The starting design is a nanobody that lies across the helices of its target, small ribosomal subunit protein bS20 from Planctomycetota.

Target sequence: MSKEPPVPNTESAKKRVRQNVKRNALNNWRKRQVKDQVKAFLTAVHDRDVKGAEAAFSKTVAVLDKVASTSTLHKNTVSRRKSRLHKRLKALQGAGAGATK

Starting nanobody: QVQLVESGGGSAQPGGSLRLSCAVSGSVDIIINGGWFRQAPGKQRELVARISSITGRINYADSVKGRFTISRDNGWNTVYLQSNSLKPEDSAVYYCNVIVFDLFDFEEYDYWGQGTQVTVSS

Backbone model:
Amino acid sequence: MSKEPPVPNTESAKKRVRQNVKRNALNNWRKRQVKDQVKAFLTAVHDRDVKGAEAAFSKTVAVLDKVASTSTLHKNTVSRRKSRLHKRLKALQGAGAGATK
Amino acid sequence: QVQLVESGGGSAQPGGSLRLSCAVSGSVDIIINGGWFRQAPGKQRELVARISSITGRINYADSVKGRFTISRDNGWNTVYLQSNSLKPEDSAVYYCNVIVFDLFDFEEYDYWGQGTQVTVSS
Repeated sequence: MSKEPPVPNTESAKKRVRQNVKRNALNNWRKRQVKDQVKAFLTAVHDRDVKGAEAAFSKTVAVLDKVASTSTLHKNTVSRRKSRLHKRLKALQGAGAGATK
Repeated sequence: QVQLVESGGGSAQPGGSLRLSCAVSGSVDIIINGGWFRQAPGKQRELVARISSITGRINYADSVKGRFTISRDNGWNTVYLQSNSLKPEDSAVYYCNVIVFDLFDFEEYDYWGQGTQVTVSS
């Protein structure tokens, strides 16, 4: 079983930093995918675009499910995130936002 | 944790100008909007200006329309309030506010600065 040394020389420190950057980049990539879809959804809700919000919600749920299936996210966490987004969609739909001038 | 620090306050003569800045730092996922509020002694905090990060729409209080301009840099690292044609009635503590959507718990959070004093001579 190999581990990087606890007191590394200069090259070992640089390698550990590069490895941390790769792990952070992967987590950032996954966060970016979710962020992009959430932003698209929030934009549609803010614009009172009910059909756009419905479509963006479905895409965001799909991305959340995909990220959850490839990660260690707890099922309750994913459900809670979906529920919080759905609440915003329901508020838009229930307000009749498209009916107001 | 998001932190907001206002600057650019101080004293001005009537008709003068001040440029307020709000530095936004920390782990920010999605800014929904940013704005400036103010509170004069004995009065409730009131909206001065708000700008949506999502749509770019801007709202001003009627009392500042045409005199104040809200803006921000492209990265939302700083939110500005250009305050022209200042009046004694504009004297207040000015607070920066951002609303952030947190991708950890999918909730919205209001963040507030500590405030910066603006005093316009009577």

Residues are numbered sequentially along each chain, without an antibody numbering scheme. All structures and effects on binding are computed rather than measured, and may be mistaken.

In CDR1, Asp29 pairs with target Lys31, and Ile30 rests on target Lys35 and Val38. In CDR2, Ile54 meets target Thr43, and Arg57 forms a salt bridge with target Asp47. CDR3 sets Phe101, Leu103 and Phe106 around target Val38, while its Glu107 and Glu108 pair with target Arg84 and Arg88. Each trial makes replacements in the template, the best design so far.

Trial 1. Would Thr55Tyr in CDR2, with Phe101Gly in CDR3, be considered an affinity-maturing change?

Result: No, it erodes predicted affinity. Phe101 lies against target Val38, Leu42 and Arg88, whereas glycine only grazes Leu42. Tyr55 settles on target Thr43, and the pose shifts. CDR2 gains hydrogen bonds, but Asp105 and Glu107 lose their bonds to target Arg84. Removing the ring from a hydrophobic patch is a plausible cause, though the two replacements cannot be separated.

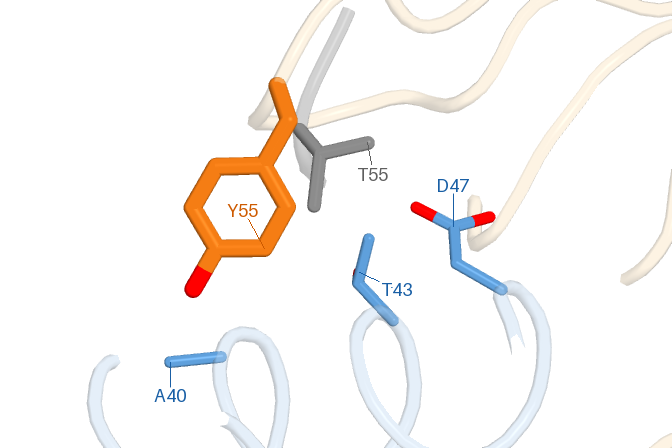
Thr55Tyr near target Ala40, Thr43 and Asp47, with the old binder laid onto the new pose, the old side chain gray, the new one orange and target residues blue. Throughout, dashed lines are the polar contacts of just the one model drawn; the description keeps to bonds found in a majority of the models.

Trial 2. Is Phe104Glu, in CDR3, likely to make the binder stickier toward the target?

Result: No, predicted binding is about the same. Both residues hydrogen-bond to target Arg81 through the backbone, which needs no particular side chain. The ring appears dispensable, and the glutamate forms no salt bridge here. The starting design remains the template.

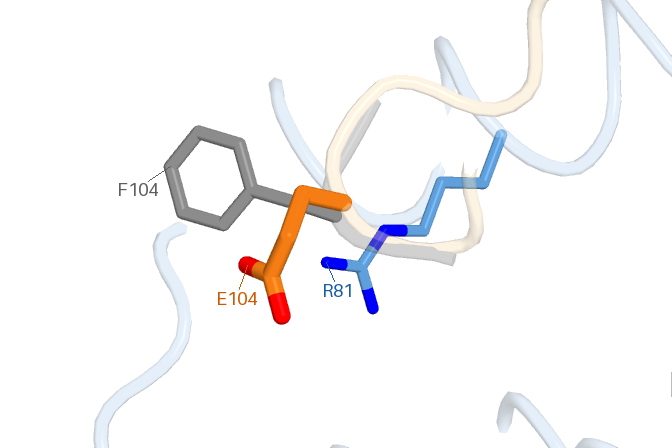
Phe104Glu beside target Arg81.

Trial 3. Up, down, or flat: binding after Glu108Asp in CDR3?

Result: Up, in the prediction. Aspartate keeps the salt bridge to target Arg88 with a side chain one carbon shorter, and the pose shifts. The shorter tether may seat the loop better, but the contacts alone do not explain the gain. Asp108 enters the template.

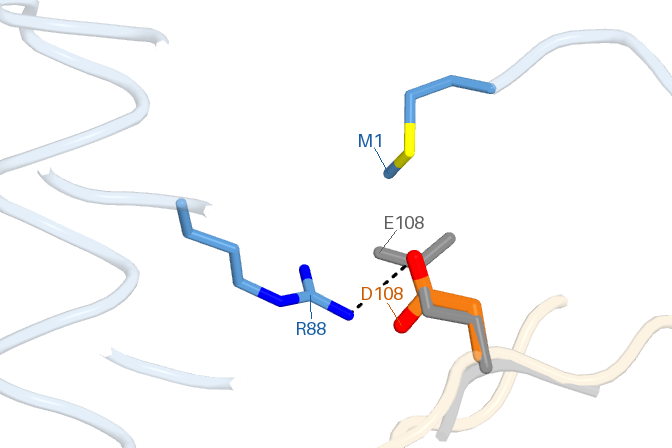
Glu108Asp with target Met1 and Arg88, the old binder laid onto the new pose.

Trial 4. If we make Ser52Asn in CDR2 together with Phe104Glu, do we lose affinity?

Result: No, we are predicted to gain it. Ser52 has no steady contact, while Asn52 just reaches target His46. Glu104 keeps its backbone bond and now adds a salt bridge to target Arg81, although Ile54 slips off target Leu42. Phe104Glu alone is neutral on the earlier template, so the gain could come from Asn52, from the new charge pair, or from both. Both replacements are carried forward.

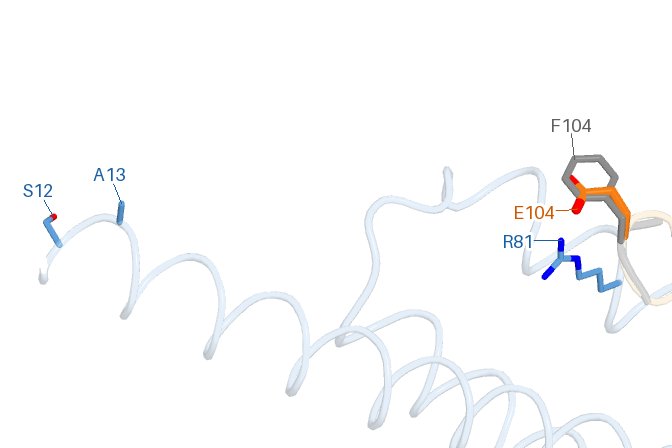
Phe104Glu with target Ser12, Ala13 and Arg81.

Trial 5. Does the binder attach to the target better than before after Phe106Tyr in CDR3?

Result: No, it is predicted to attach about as before. Phe106 nestles between helices, against target Val34, Val38, Leu64, Arg81, Arg84 and Leu85. Tyrosine gives up Val34 and Leu64 but keeps the rest, and Ile54 regains target Leu42. The site seems to tolerate a hydroxyl on the ring without rewarding it. The template keeps Phe106.

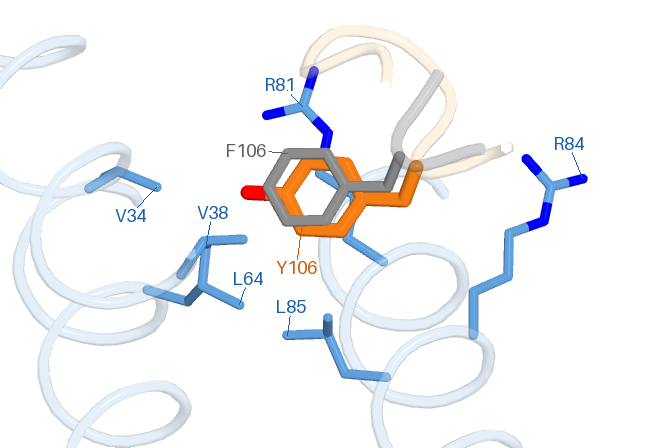
Phe106Tyr among target Val34, Val38, Leu64, Arg81, Arg84 and Leu85, the old binder laid onto the new pose.

Trial 6. Would Phe101Met with Asp108Leu, both in CDR3, count as affinity maturation?

Result: No, predicted affinity erodes badly. In the template, both positions engage target Arg88, Phe101 by packing and Asp108 by charge. Methionine lacks the flat ring, and leucine cannot form a salt bridge. The variant cannot be placed reliably on the target, so its contacts are unknown and neither replacement can be singled out.

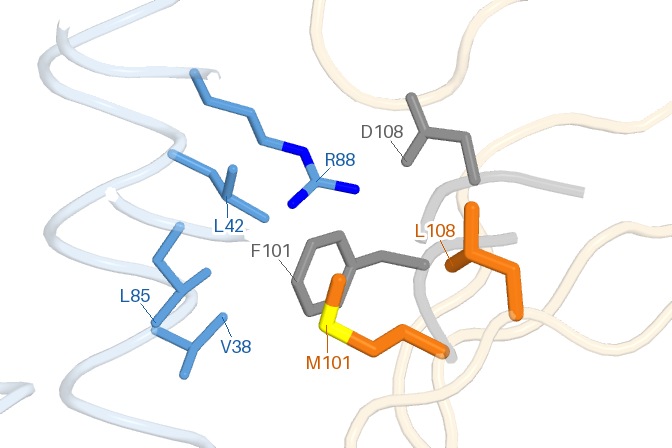
Phe101Met and Asp108Leu, with target Val38, Leu42, Leu85 and Arg88.

Trial 7. Are Ile32Leu in CDR1 and Asp105Ser in CDR3 likely to make the binder stickier?

Result: No, it is predicted to be less sticky. Ile32 brushes target Leu42 and His46, and leucine brushes only Leu42. Ser105 preserves the backbone bond to target Arg84. Elsewhere, Ile54 loses target His46 and Leu103 loses target Val38. Altered loop shapes or the removal of an acid near the target's arginines could be responsible, but the local contacts say little.

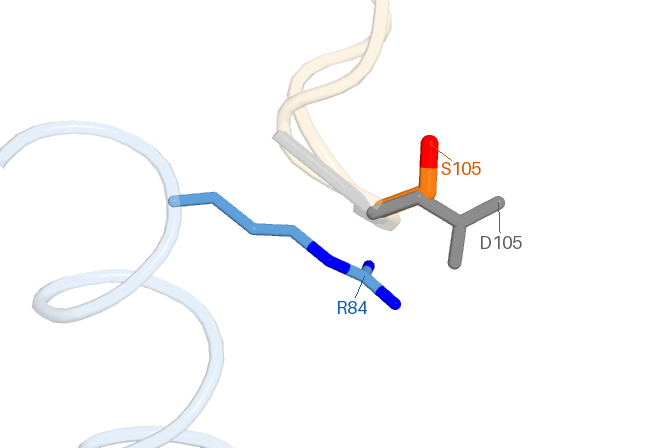
Asp105Ser beside target Arg84.

Trial 8. Up, down, or flat: binding after Ile54Leu in CDR2?

Result: Predicted binding goes up. Isoleucine touches target Thr43 and His46, and leucine extends that packing to Lys39 and Leu42. The binder's Arg57 also gains a hydrogen bond to the backbone of target His46. Leucine branches farther from its backbone, which probably lets it cover more of this helix face. Leu54 joins the template.

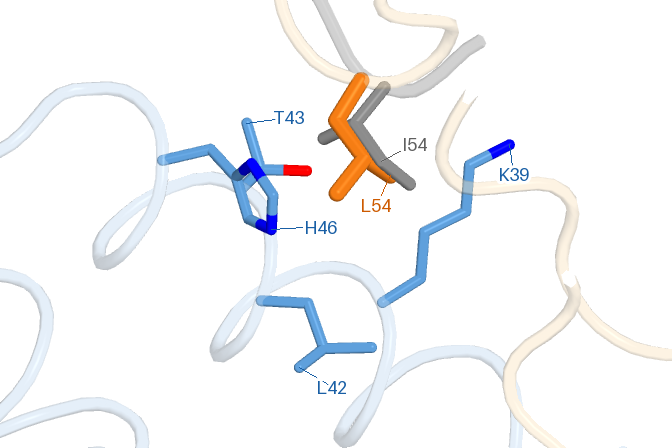
Ile54Leu with target Lys39, Leu42, Thr43 and His46.

Trial 9. If we make Ile30Asp in CDR1, do we lose affinity?

Result: Yes, predicted affinity falls sharply. Ile30 spans target Lys35, Val38, Lys39 and Leu42. Aspartate holds only Lys35, though it adds a salt bridge there. The pose shifts, giving Ile32 new packing but costing Asp29 its backbone bond to target Lys35 and Leu54 its contact with target Lys39. An exposed charge pair seems poor compensation for uncovering a nonpolar surface, even on a basic target.

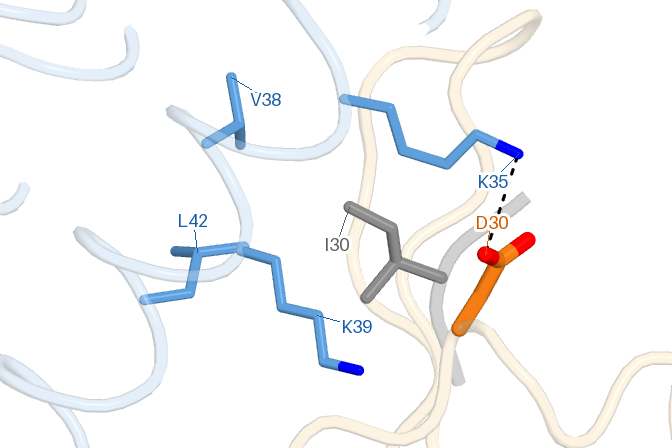
Ile30Asp with target Lys35, Val38, Lys39 and Leu42.

Trial 10. After Phe101Tyr in CDR3, does the binder attach better than before?

Result: No, it is predicted to attach far less well. Phe101 packs against target Val38, Leu42, Leu85 and Arg88, and tyrosine loses Leu85 and Arg88. The pose moves, and both Asn52 and Arg57 lose the hydrogen bonds they make to target His46 in the template. The hydroxyl tolerated at position 106 apparently finds no room or no polar partner here.

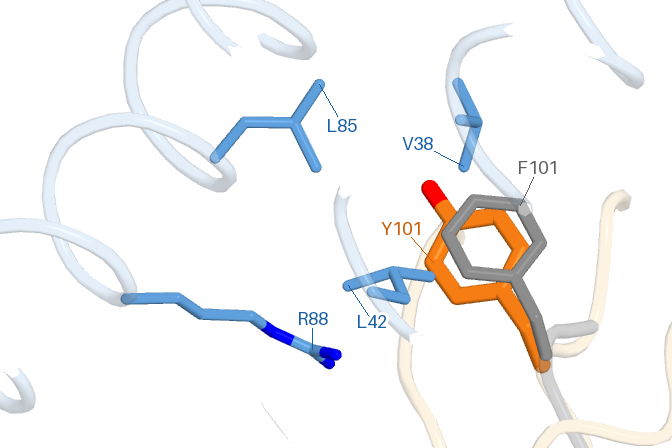
Phe101Tyr with target Val38, Leu42, Leu85 and Arg88, the old binder laid onto the new pose.

Trial 11. Would Phe101Leu with Phe106Leu, both in CDR3, be considered affinity-maturing?

Result: No, predicted affinity erodes steeply. Leu101 retains only target Leu42. Leu106 stays on target Val38, Arg81 and Leu85 and adds a backbone bond to Arg88, but loses Leu64 and Arg84. Hydrophobicity alone seems insufficient, since the smaller side chains cover less than the rings do. How the loss divides between the positions is unknown.

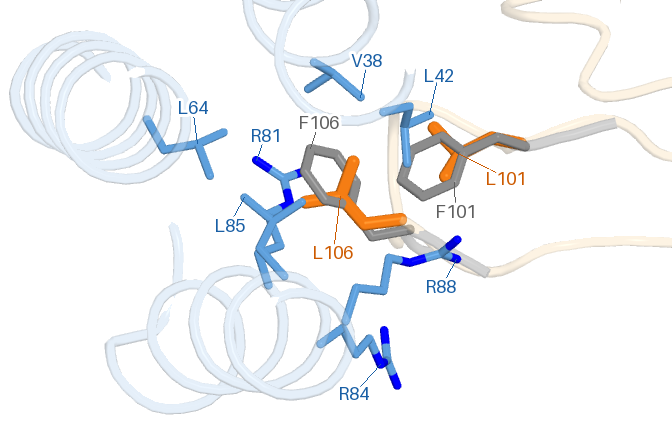
Phe106Leu and Phe101Leu with target Val38, Leu42, Leu64, Arg81, Arg84, Leu85 and Arg88.

Trial 12. Is Glu104Asp, in CDR3, likely to make the binder stickier?

Result: No, predicted stickiness is essentially unchanged. The shorter acid keeps the backbone bond to target Arg81 but drops the salt bridge, and Arg57 loses its bond to target His46. Neither lost interaction appears essential, which fits the tolerance of position 104 in trial 2. The template keeps Glu104.

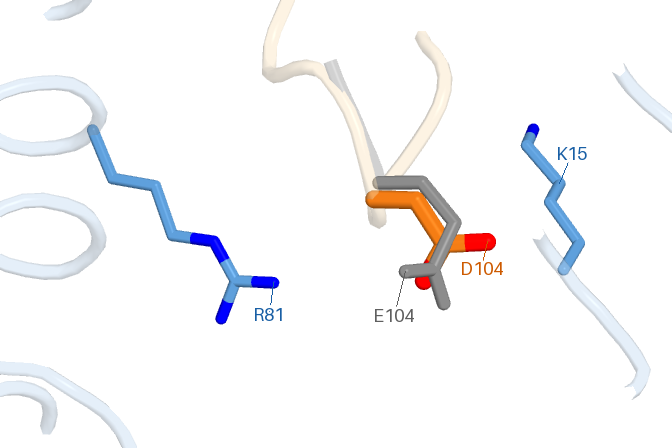
Glu104Asp with target Lys15 and Arg81, the old binder laid onto the new pose.

Trial 13. Up, down, or flat: binding after Leu54Val in CDR2?

Result: Far down, by prediction. Valine holds target Thr43 and His46 but no longer reaches Lys39 or Leu42, and the bond from Arg57 to target His46 disappears. Like isoleucine, valine branches next to the backbone, and it is smaller still. Reach along the helix therefore looks important at this position.

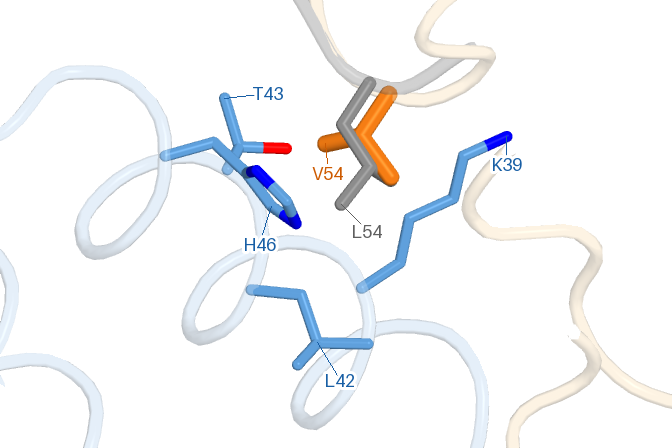
Leu54Val with target Lys39, Leu42, Thr43 and His46.

Trial 14. If we make Leu54Phe in CDR2 and Phe101Trp in CDR3, do we lose affinity?

Result: Yes, predicted affinity falls. Each larger side chain touches the same target residues as the one it replaces. Glu107 gains a salt bridge to target Arg88, while Arg57 loses its bond to target His46. These contacts do not clearly explain the decline, though extra bulk at either site may spoil the fit.

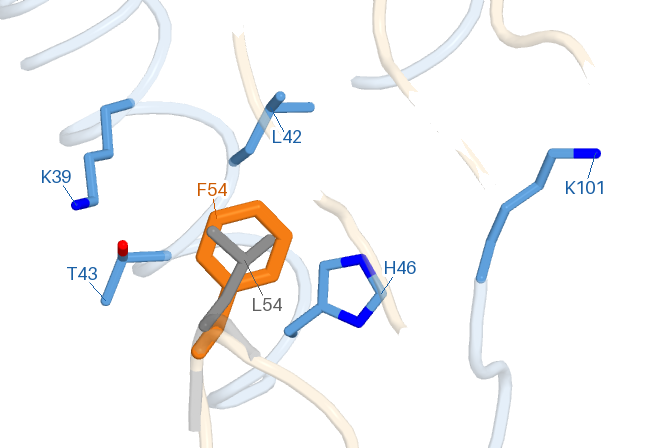
Leu54Phe with target Lys39, Leu42, Thr43, His46 and Lys101.

Trial 15. With Asn52Trp in CDR2 and Glu107Ser in CDR3, does the binder attach better than before?

Result: No, its predicted attachment is much weaker. Trp52 trades a hydrogen bond to target His46 for packing against His46 and the target's terminal Lys101, and Leu54 loses its own contact with His46. Ser107 makes only a hydrogen bond to target Arg84, where glutamate supplies packing and a salt bridge. Crowding in CDR2 and the missing charge pair could each contribute.

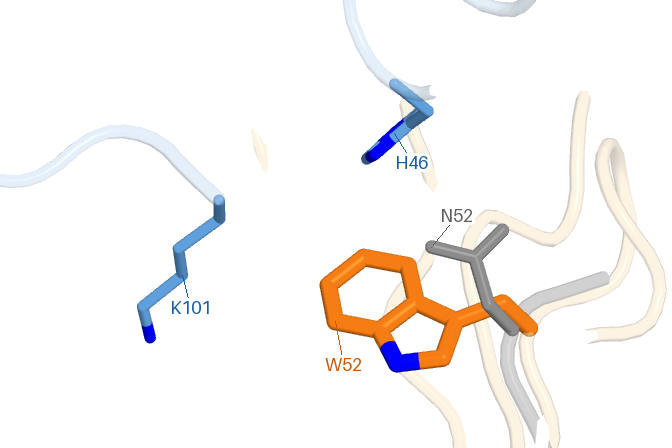
Asn52Trp with target His46 and Lys101.

Trial 16. Would Arg57Tyr in CDR2, with Phe106Leu in CDR3, mature affinity?

Result: No, predicted affinity drops a long way. Tyr57 loses arginine's bond to target His46 and finds no lasting partner. Leu106 keeps target Arg81 and Leu85 but lets go of Val38, Leu64 and Arg84. Leu103 gains a backbone bond to target Arg81, while Phe101 loses target Leu85 and Glu104 loses its salt bridge. Because the Arg57 bond is lost harmlessly in trial 12, suspicion leans toward Leu106, though it is never tried alone.

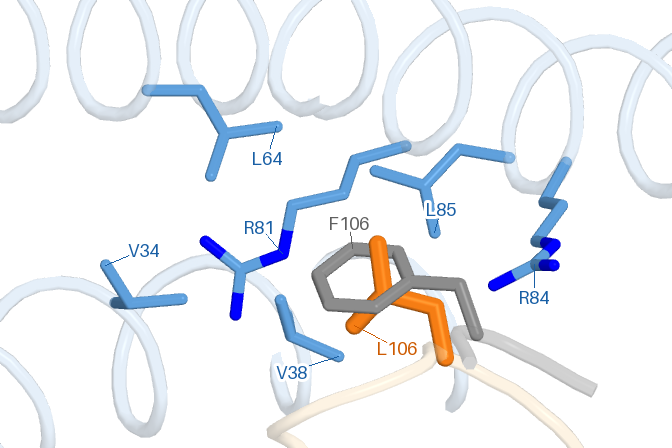
Phe106Leu with target Val34, Val38, Leu64, Arg81, Arg84 and Leu85.

Trial 17. Are Leu103Arg and Phe106Thr, both in CDR3, likely to make the binder stickier?

Result: No, it is predicted to be far less sticky. Leu103 rests on target Lys35 and Val38. Arginine forms hydrogen bonds to target Lys31 and Arg81, but leaves Val38 and brings a positive charge close to Lys35. Thr106 touches only target Arg81 and Arg84, abandoning Val38, Leu64 and Leu85. Asp29, Asn52 and Arg57 also lose hydrogen bonds. Repulsion and lost hydrophobic cover are both plausible causes.

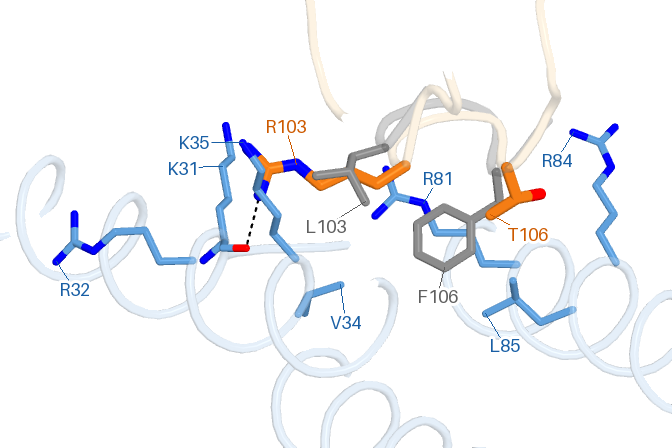
Phe106Thr and Leu103Arg with target Lys31, Arg32, Val34, Lys35, Arg81, Arg84 and Leu85.

The best design overall is the template from trial 8, carrying Ser52Asn, Ile54Leu, Phe104Glu and Glu108Asp. It is predicted to bind far better than the starting design, and its interface is modelled with confidence.

Final nanobody: QVQLVESGGGSAQPGGSLRLSCAVSGSVDIIINGGWFRQAPGKQRELVARINSLTGRINYADSVKGRFTISRDNGWNTVYLQSNSLKPEDSAVYYCNVIVFDLEDFEDYDYWGQGTQVTVSS

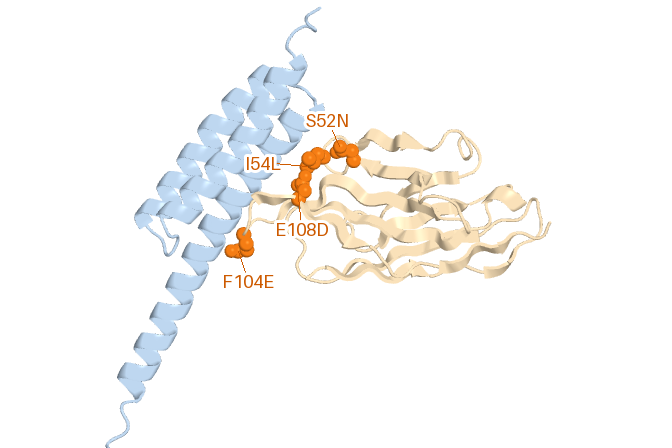
The whole final complex, with the target pale blue, the binder pale orange and the side chains that differ from the start as orange spheres.

The predictions favor a binder that closely covers the target's hydrophobic patch at Val38, Leu42, Leu64 and Leu85. That means phenylalanine at binder position 101, phenylalanine or tyrosine at 106, and aliphatic side chains at 30 and 103. At 54, leucine does better than isoleucine or valine.

Around this core, they favor acids facing the target's arginines: Asp108 at Arg88, Glu107 at Arg84 and, more optionally, an acid at 104 near Arg81. Binder residues 104 and 105 also hold on through their backbones, while Asn52 and Arg57 offer hydrogen bonds to target His46.

The clearest things to avoid, each tried alone, are aspartate at 30, tyrosine at 101 and valine at 54. Paired replacements also argue, less decisively, against shrinking either aromatic anchor, adding bulk at 52, 54 or 101, removing the acids at 105, 107 or 108, and placing a positive charge at 103 beside target Lys35.